# Varying a nanobody against a Chitinophagaceae intein

The target is an intein from Chitinophagaceae, possibly just one domain of it: MFRILLFFFFIFSVHFSNAQQVTVAELRKFMDYDHFRIDTTLKKRGYLLMQKDIDSTSSLYQYSHIDHKEDDKDGRPTVIRSVQYMDVNTEKYSSRLLTYRTYDKDEYKDISVYLLSHNFRCTEKYNFQGAENLVYNSGDQTIRIKIFTTPMGDGRKFTAYEVELGK

The starting nanobody, numbered sequentially along the chain: QVQLVESGGGLVQAEGSLRLSCLVSGDIYSVKQAGWYRQAPGKQREFVARILIGGVLDYADSVRGRFTISKDNSKKTLYLQMGSLQPEDTAVYYCRLISFWIYWGQGTQVTVSS

The two are predicted to dock like this:
């Protein structure tokens, strides 16, 4: 056990990748954060800004924890975890769509536990183009889960779990 | 892998019309935005039109009222209907999709002669 403040590496070794994991509770807080606060939070956790697309009415940011050892055939890095959000602000319309993707089934189990413990109920389930879609509601709050098989950067196929929040 | 292929470009007289198509192939989950960009010789690529989250349509001022963006999900195709074309609309037109990644097509040439 190291006493240096890399304790997420030793003192809680069962929490491997927890410092880089983003929980549903944190995603819900991100819905109310400005860009600077989200950016600072994710960068402190080792996420890299991978994509940025900004114009007068729309902004998109994508942060990923990546494996630099493995790229796919198109030169895209292997993504381990990703946070993407898009803000749209026109004269008549304002929204944020926030998506967290993980390939870790234990993270998905934690997400499921969170939803149940916070009185979210699955109100809709459907399949679309090979993806399972689950819609959870608690009062006026909605959280969508998408589950599908897709290649990682090395070409191998894994189950992806996406948590999507909108306002 | 996802691929975007534009078609429908060509030579047209001023005040004429063209319809561009962008066929999306491959598995796409959760499209966040779809749109058209263009690049004229010697200029930077510029935004033309896009479909935002919720189906909201957004247009560059230079094309508003002349161009119409639409999509057909059953055909996995994005369209740009271009009317009242002017020589200034001459460019290579690219479609773009945003989902987990940002995808670009290879472009289609539109040439408007006077």
């Amino acid at each position: 056990m190291f006493r240096i403040l890399l304790f997420f590496f030793f003192i809680f070794s069962v929490h491997f990748s927890n410092a880089q994991q983003v929980t549903v509770a944190e995603l819900r807080k991100f819905m109310d954060y400005d860009h600077f606060r989200i950016d600072t939070t994710l960068k402190k956790r080792g996420y890299l800004l991978m994509q940025k697309d900004i114009d007068s009415t729309s902004s998109l940011y994508q942060y990923s924890h990546i494996d630099h050892k493995e790229d796919d055939k198109d030169g895209r890095p292997t993504v381990i975890r990703s946070v993407q959000y898009m803000d749209v602000n026109t004269e008549k319309y304002s929204s944020r769509l926030l998506t967290y993707r993980t390939y870790d089934k234990d993270e998905y189990k934690d997400i499921s536990v969170y939803l149940l413990s916070h009185n979210f109920r699955c109100t809709e389930k459907y399949n679309f183009q090979g993806a399972e879609n689950l819609v959870y509601n608690s009062g006026d709050q909605t959280i969508r889960i998408k589950i599908f098989t897709t290649p990682m950067g090395d070409g191998r196929k894994f189950t992806a779990y996406e948590v999507e929040l909108g306002k | 892998q996802v691929q975007l292929v534009e078609s429908g470009g060509g030579l047209v007289q001023a005040e004429g019309s063209l319809r561009l198509s962008c066929l999306v192939s491959g598995d796409i989950y959760s499209v966040k935005q779809a749109g058209w960009y263009r690049q004229a010789p010697g200029k930077q690529r510029e935004f033309v039109a896009r479909i935002l989250i919720g189906g909201v349509l957004d247009y560059a001022d230079s094309v508003r009222g002349r161009f119409t963006i639409s999509k057909d999900n059953s055909k996995k195709t994005l369209y740009l209907q271009m009317g009242s074309l002017q020589p200034e609309d001459t460019a290579v037109y690219y479609c773009r999709l945003i989902s987990f990644w940002i995808y670009w097509g290879q472009g289609t040439q539109v040439t408007v002669s006077s």

All structures and shifts in binding described here are computed predictions rather than measurements.

## S30D, S99Y and F100Y

In the starting design, our first parent sequence, the binder's Ser30 hydrogen-bonds to target Lys146. The backbones of its Ser99 and Phe100 bond to target Gln84 and Gln62, respectively, and the phenyl ring rests against Ser82 and Arg101. With these three changes, predicted affinity falls, so the parent stays.

Asp30 forms a salt bridge with target Lys146 but sits near Glu164, where repulsion may offset the gain. Tyr99 finds no lasting contact, and Tyr100 bonds to target Ser82 and Gln84 instead of Gln62.

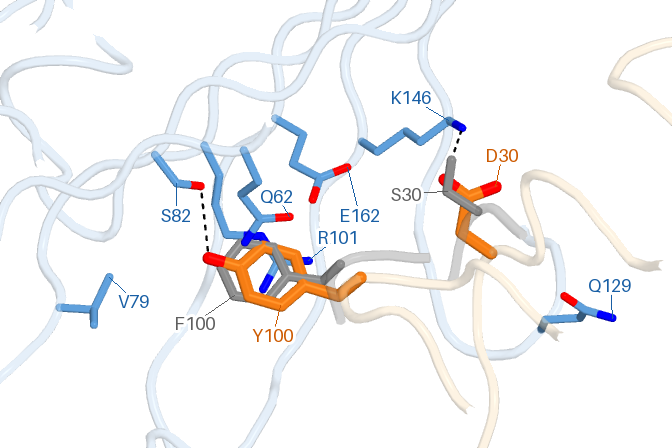
F100Y and S30D near target Ser82, Arg101 and Lys146, with old side chains gray, new ones orange and target residues blue. Here and below, any dashes link polar atoms that lie close in one sampled model; the text follows the consensus of the predictions, so the two can differ.

## Y29H and W101G

The binder's Tyr29, in CDR1, lies against target Ala131 and Phe148, while Trp101, in CDR3, grazes Gln51, Gln62 and Val79. Predicted affinity holds about level, and the parent is kept.

His29 preserves the packing and bonds to the target's Gln129 backbone. Gly101 takes over the backbone bond to target Gln62 from Phe100. These exchanges may roughly cancel.

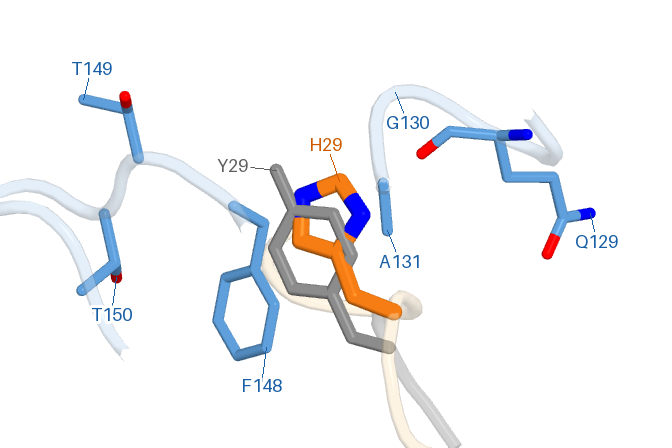
Y29H beside target Gln129, Ala131 and Phe148.

## Y29N and S99L

This variant replaces the binder's Tyr29, next to target Phe148, and Ser99, bonded to target Gln84. It is predicted to impair binding and is dropped.

Leu99 keeps the backbone bond. Asn29 gains one to target Lys146 but no longer reaches Phe148, a possible cost of losing the ring.

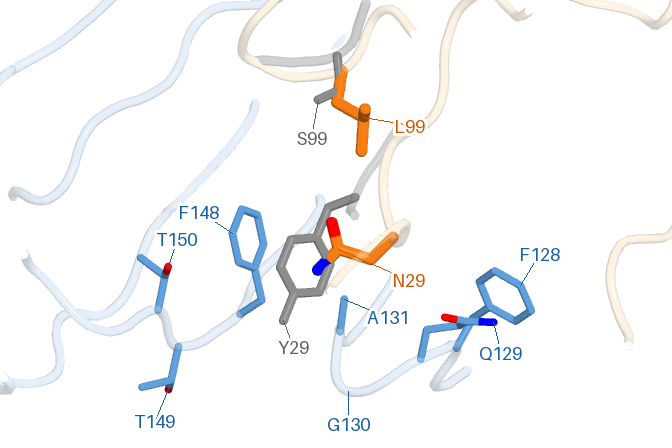
Y29N and S99L, with target Gln129, Ala131 and Phe148.

## K32R and F100L

The binder's Lys32 lies along target Leu97 and bonds to Thr99, while Phe100 meets Ser82 and Arg101. Predicted affinity falls sharply, and the parent stands.

The binder has no reliable modelled position. Arginine's broader tip or the missing aromatic ring could be responsible.

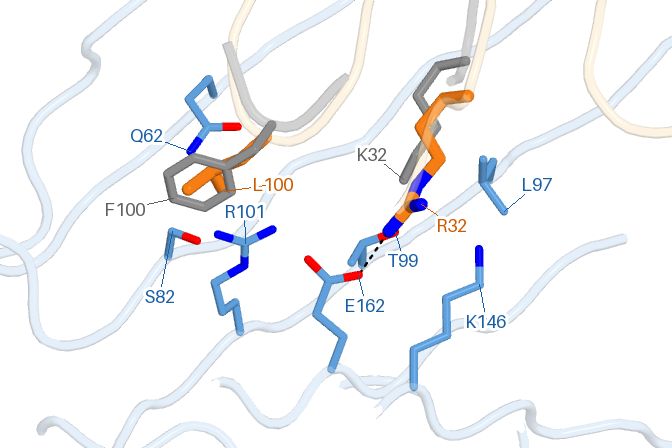
K32R and F100L among target Ser82, Leu97, Thr99 and Arg101.

## F100Q and Y103K

Here the binder's Phe100, against target Ser82 and Arg101, changes along with Tyr103, which has no consistent contact. The pair is predicted to impair binding severely and is discarded.

Again no dependable complex emerges. Removing the ring is the likelier cause, though Lys103 may contribute.

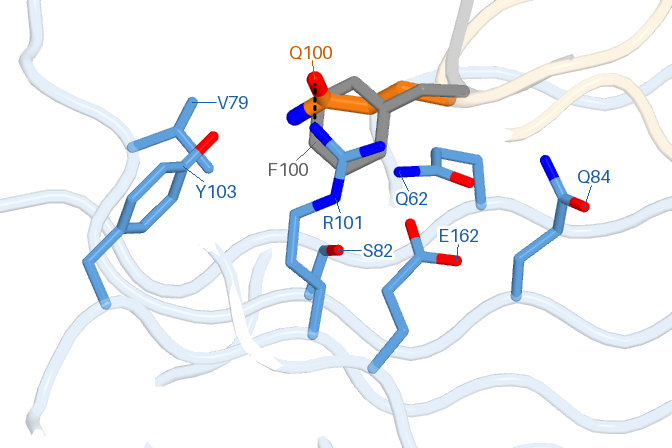
F100Q near target Gln62, Ser82 and Arg101.

## S30N and R50Q

The binder's Ser30 bonds to target Lys146, and Arg50, in CDR2, pairs with Asp55 and bonds to Thr57. Predicted affinity falls steeply, leaving the parent in place.

The binding geometry becomes uncertain. Perhaps this parent needs its only salt bridge to target Asp55, but the changes cannot be separated.

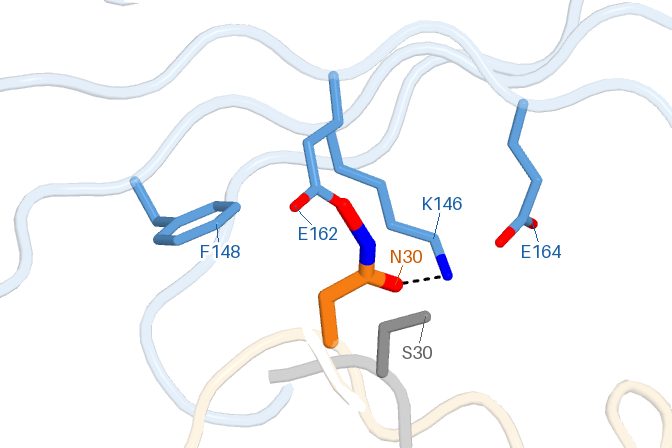
S30N beside target Lys146, Glu162 and Glu164.

## K32Y

Now the binder's Lys32, which touches target Leu97 and Thr99, changes alone. Tyrosine is predicted to impair binding greatly and is not adopted.

No credible arrangement is found. Together with the arginine variant, this suggests a site suited to lysine's slim, flexible chain.

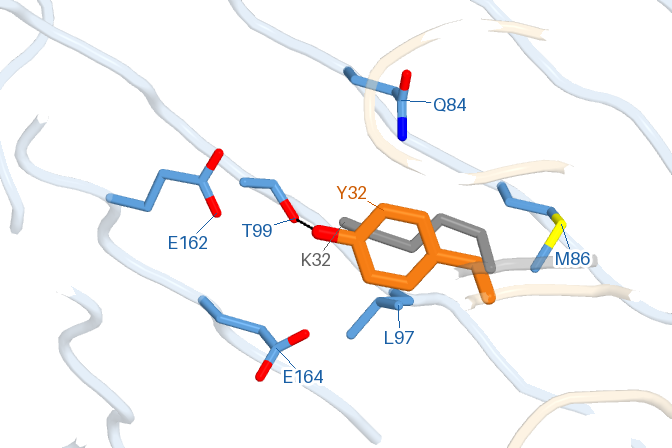
K32Y among target Met86, Leu97 and Thr99.

## Q33K

The binder's Gln33, in CDR1, only brushes target Ser58 and Met86. With lysine, predicted affinity rises sharply, and this variant becomes the parent sequence.

Lys33 forms salt bridges with target Asp53 and Asp55, bonds to Ser58 and the Asp53 backbone, and lies against Met86. The fit probably works because the charged tip meets an acidic patch while the hydrocarbon stem covers methionine. Nearby, the binder's Lys32 loses target Thr99 and picks up Leu60.

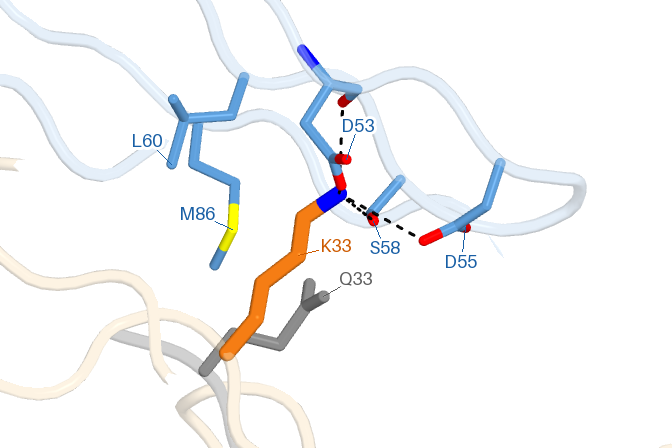
Q33K with target Asp53, Asp55, Ser58 and Met86.

## Y29H

In the new parent, the binder's Tyr29 rests on target Phe128. Histidine is predicted to impair binding severely, so tyrosine stays.

The complex can no longer be modelled with confidence. Histidine was tolerated earlier alongside W101G, so its effect seems to depend on the surrounding sequence.

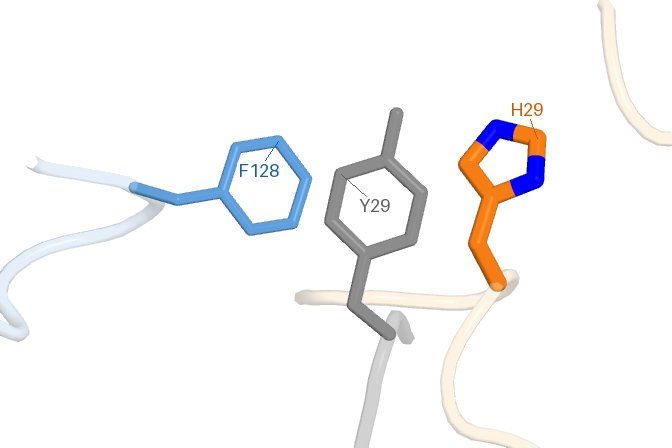
Y29H next to target Phe128.

## K33S

This change shortens the binder's Lys33, which bridges target Asp53 and Asp55. Predicted affinity falls a long way, and lysine is retained.

Ser33 merely skims target Met86, and the binder shifts. New hydrogen bonds from its Tyr37 and Arg50 apparently cannot replace a positive charge that reaches both aspartates.

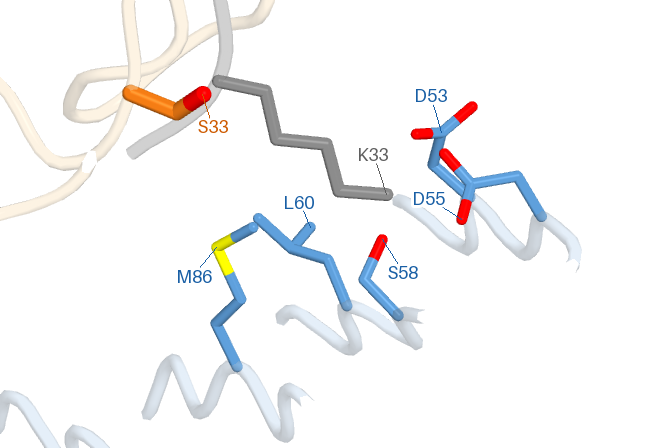
K33S near target Asp53, Asp55 and Met86.

## I53Y and F100W

The binder's Ile53 touches target Met86 and Leu97, while Phe100 still sits against Ser82 and Arg101. These changes are predicted to improve binding, and both enter the parent sequence.

Tyr53 keeps only the target Leu97 contact. Trp100 spreads across target Gln62, Ser82, Gln84, Thr99 and Arg101. Its larger ring plausibly covers these strands better, although neither change is tested alone.

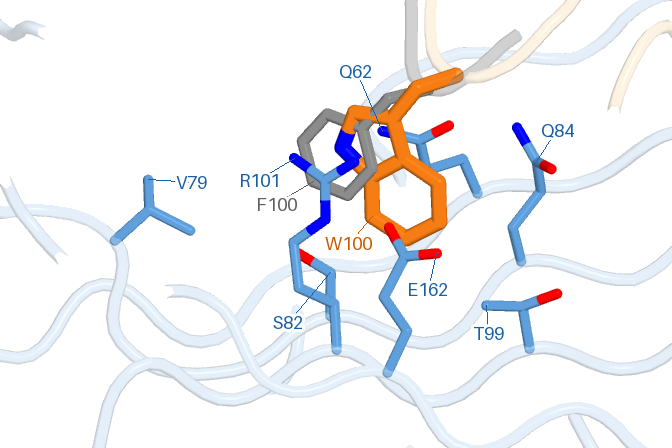
F100W among target Gln62, Ser82, Gln84, Thr99 and Arg101.

## I28T and D58E

The binder's Ile28 grazes target Gln129, and its Asp58 sits near the like-charged target Asp55. Predicted affinity falls heavily, and neither change is kept.

Thr28 remains peripheral, and Glu58 bonds to target Thr57. However, the binder's Tyr29, Leu52 and Val56 lose packing against target Phe128, Ser58 and Val88, respectively. The longer acid may disturb how CDR2 sits.

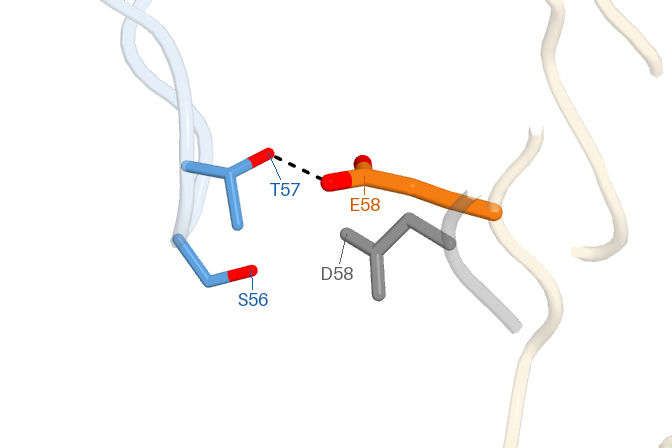
D58E beside target Ser56 and Thr57.

## Y29T, R50Q and I102M

The binder's Tyr29 lies against target Phe128 and Lys146, Arg50 pairs with Asp55, and Ile102 lightly touches Gln51. Predicted affinity rises, making this the parent sequence.

Thr29 makes little contact, Gln50 hydrogen-bonds to target Asp55, and Met102 packs against Asp53. The binder's Trp101 also gains packing on target Met50. With Lys33 now supplying charge, Arg50 may be dispensable, but no single change can take the credit.

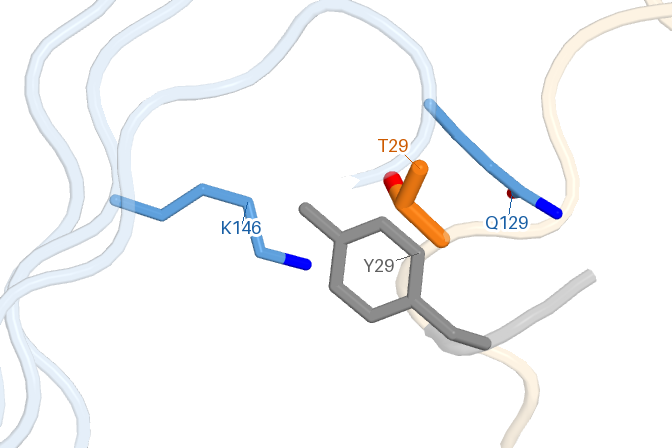
Y29T near target Gln129 and Lys146, with the old binder overlaid on the new pose.

## K33R, G54L and R96K

The binder's Lys33 and Arg96 both pair with target Asp53, and Gly54 just reaches Tyr93. The combination is predicted to impair binding greatly, so the parent remains.

The salt bridges survive, but Arg33 lacks lysine's bond to the target's Asp53 backbone. Leu54 finds no stable partner, and the binder's Leu52 loses target Thr57 and Met86. Shape probably matters here as well as charge.

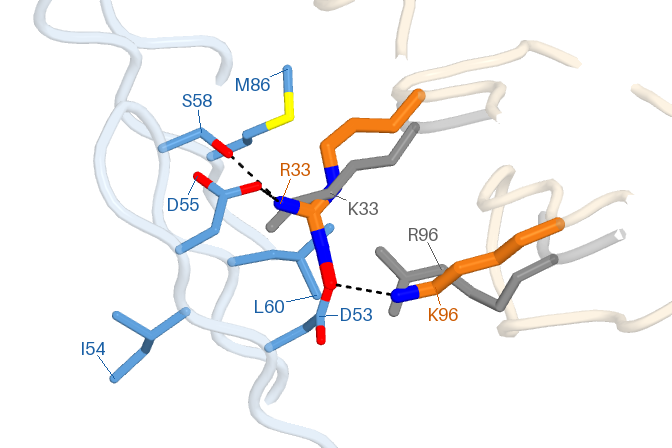
K33R and R96K around target Asp53, Asp55 and Ser58.

## S30G

The binder's Ser30 hydrogen-bonds to target Lys146. With glycine, predicted affinity is essentially unchanged, and the parent keeps serine.

Gly30 has no persistent contact, which suggests that the bond contributes little.

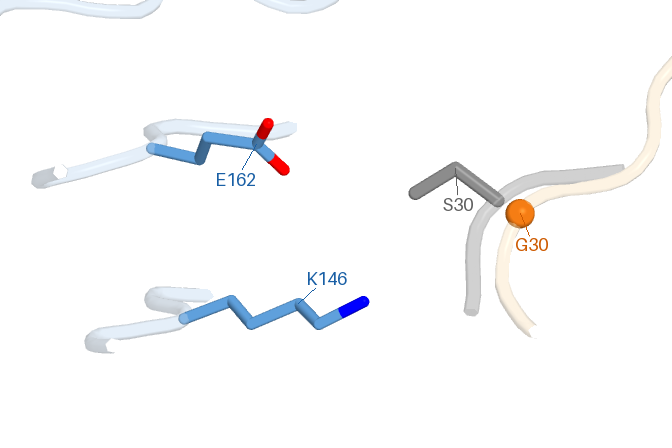
S30G near target Lys146 and Glu162.

## L52Y, Y53F and V56L

In CDR2, the binder's Leu52 nestles among target Thr57, Ser58, Met86 and Val88. Its Tyr53 touches target Leu97, and Val56 meets Val88 and Tyr93. Predicted affinity falls sharply, and the variant is set aside.

Phe53 gains packing, and Tyr52 bonds to target Asp55 but leaves Met86. Leu56 loses target Val88, while the binder's Lys33 loses its bond to the Asp53 backbone. Extra bulk at positions 52 and 56 may unsettle the fit.

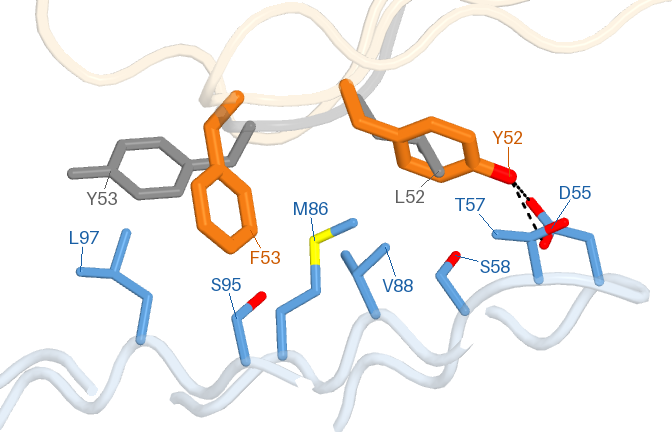
L52Y and Y53F with target Asp55, Met86, Val88 and Leu97.

## What the predictions favor

The best design carries Y29T, Q33K, R50Q, I53Y, F100W and I102M. It has a confidently modelled interface and far higher predicted affinity than the start.

Its sequence is: QVQLVESGGGLVQAEGSLRLSCLVSGDITSVKKAGWYRQAPGKQREFVAQILYGGVLDYADSVRGRFTISKDNSKKTLYLQMGSLQPEDTAVYYCRLISWWMYWGQGTQVTVSS

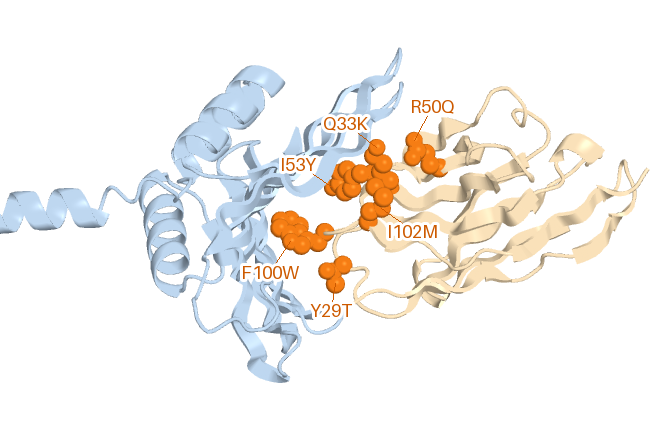
The final complex, with the target pale blue, the binder pale orange and side chains that differ from the start as orange spheres.

Above all, the predictions favor lysine at binder position 33, reaching target Asp53 and Asp55, with Arg96 also pairing with Asp53. With that lysine present, neutral glutamine can serve at binder position 50.

They also favor a slender lysine at binder position 32, along target Leu60, Met86 and Leu97, and a large aromatic at 100, over target Gln62, Gln84 and Arg101. Backbone bonds from binder residues 99 and 100 tie CDR3 to the target's strands. In CDR2, modest hydrophobic side chains at 52 and 56 suit target Val88 and its neighbors, while tyrosine fits at 53. Binder Ser30 appears optional, and position 29 depends on context.

The changes to avoid are tyrosine at binder position 32 and serine at 33. Combined variants also argue, less directly, against removing the ring at 100, lengthening Asp58 or enlarging Leu52, Gly54 and Val56.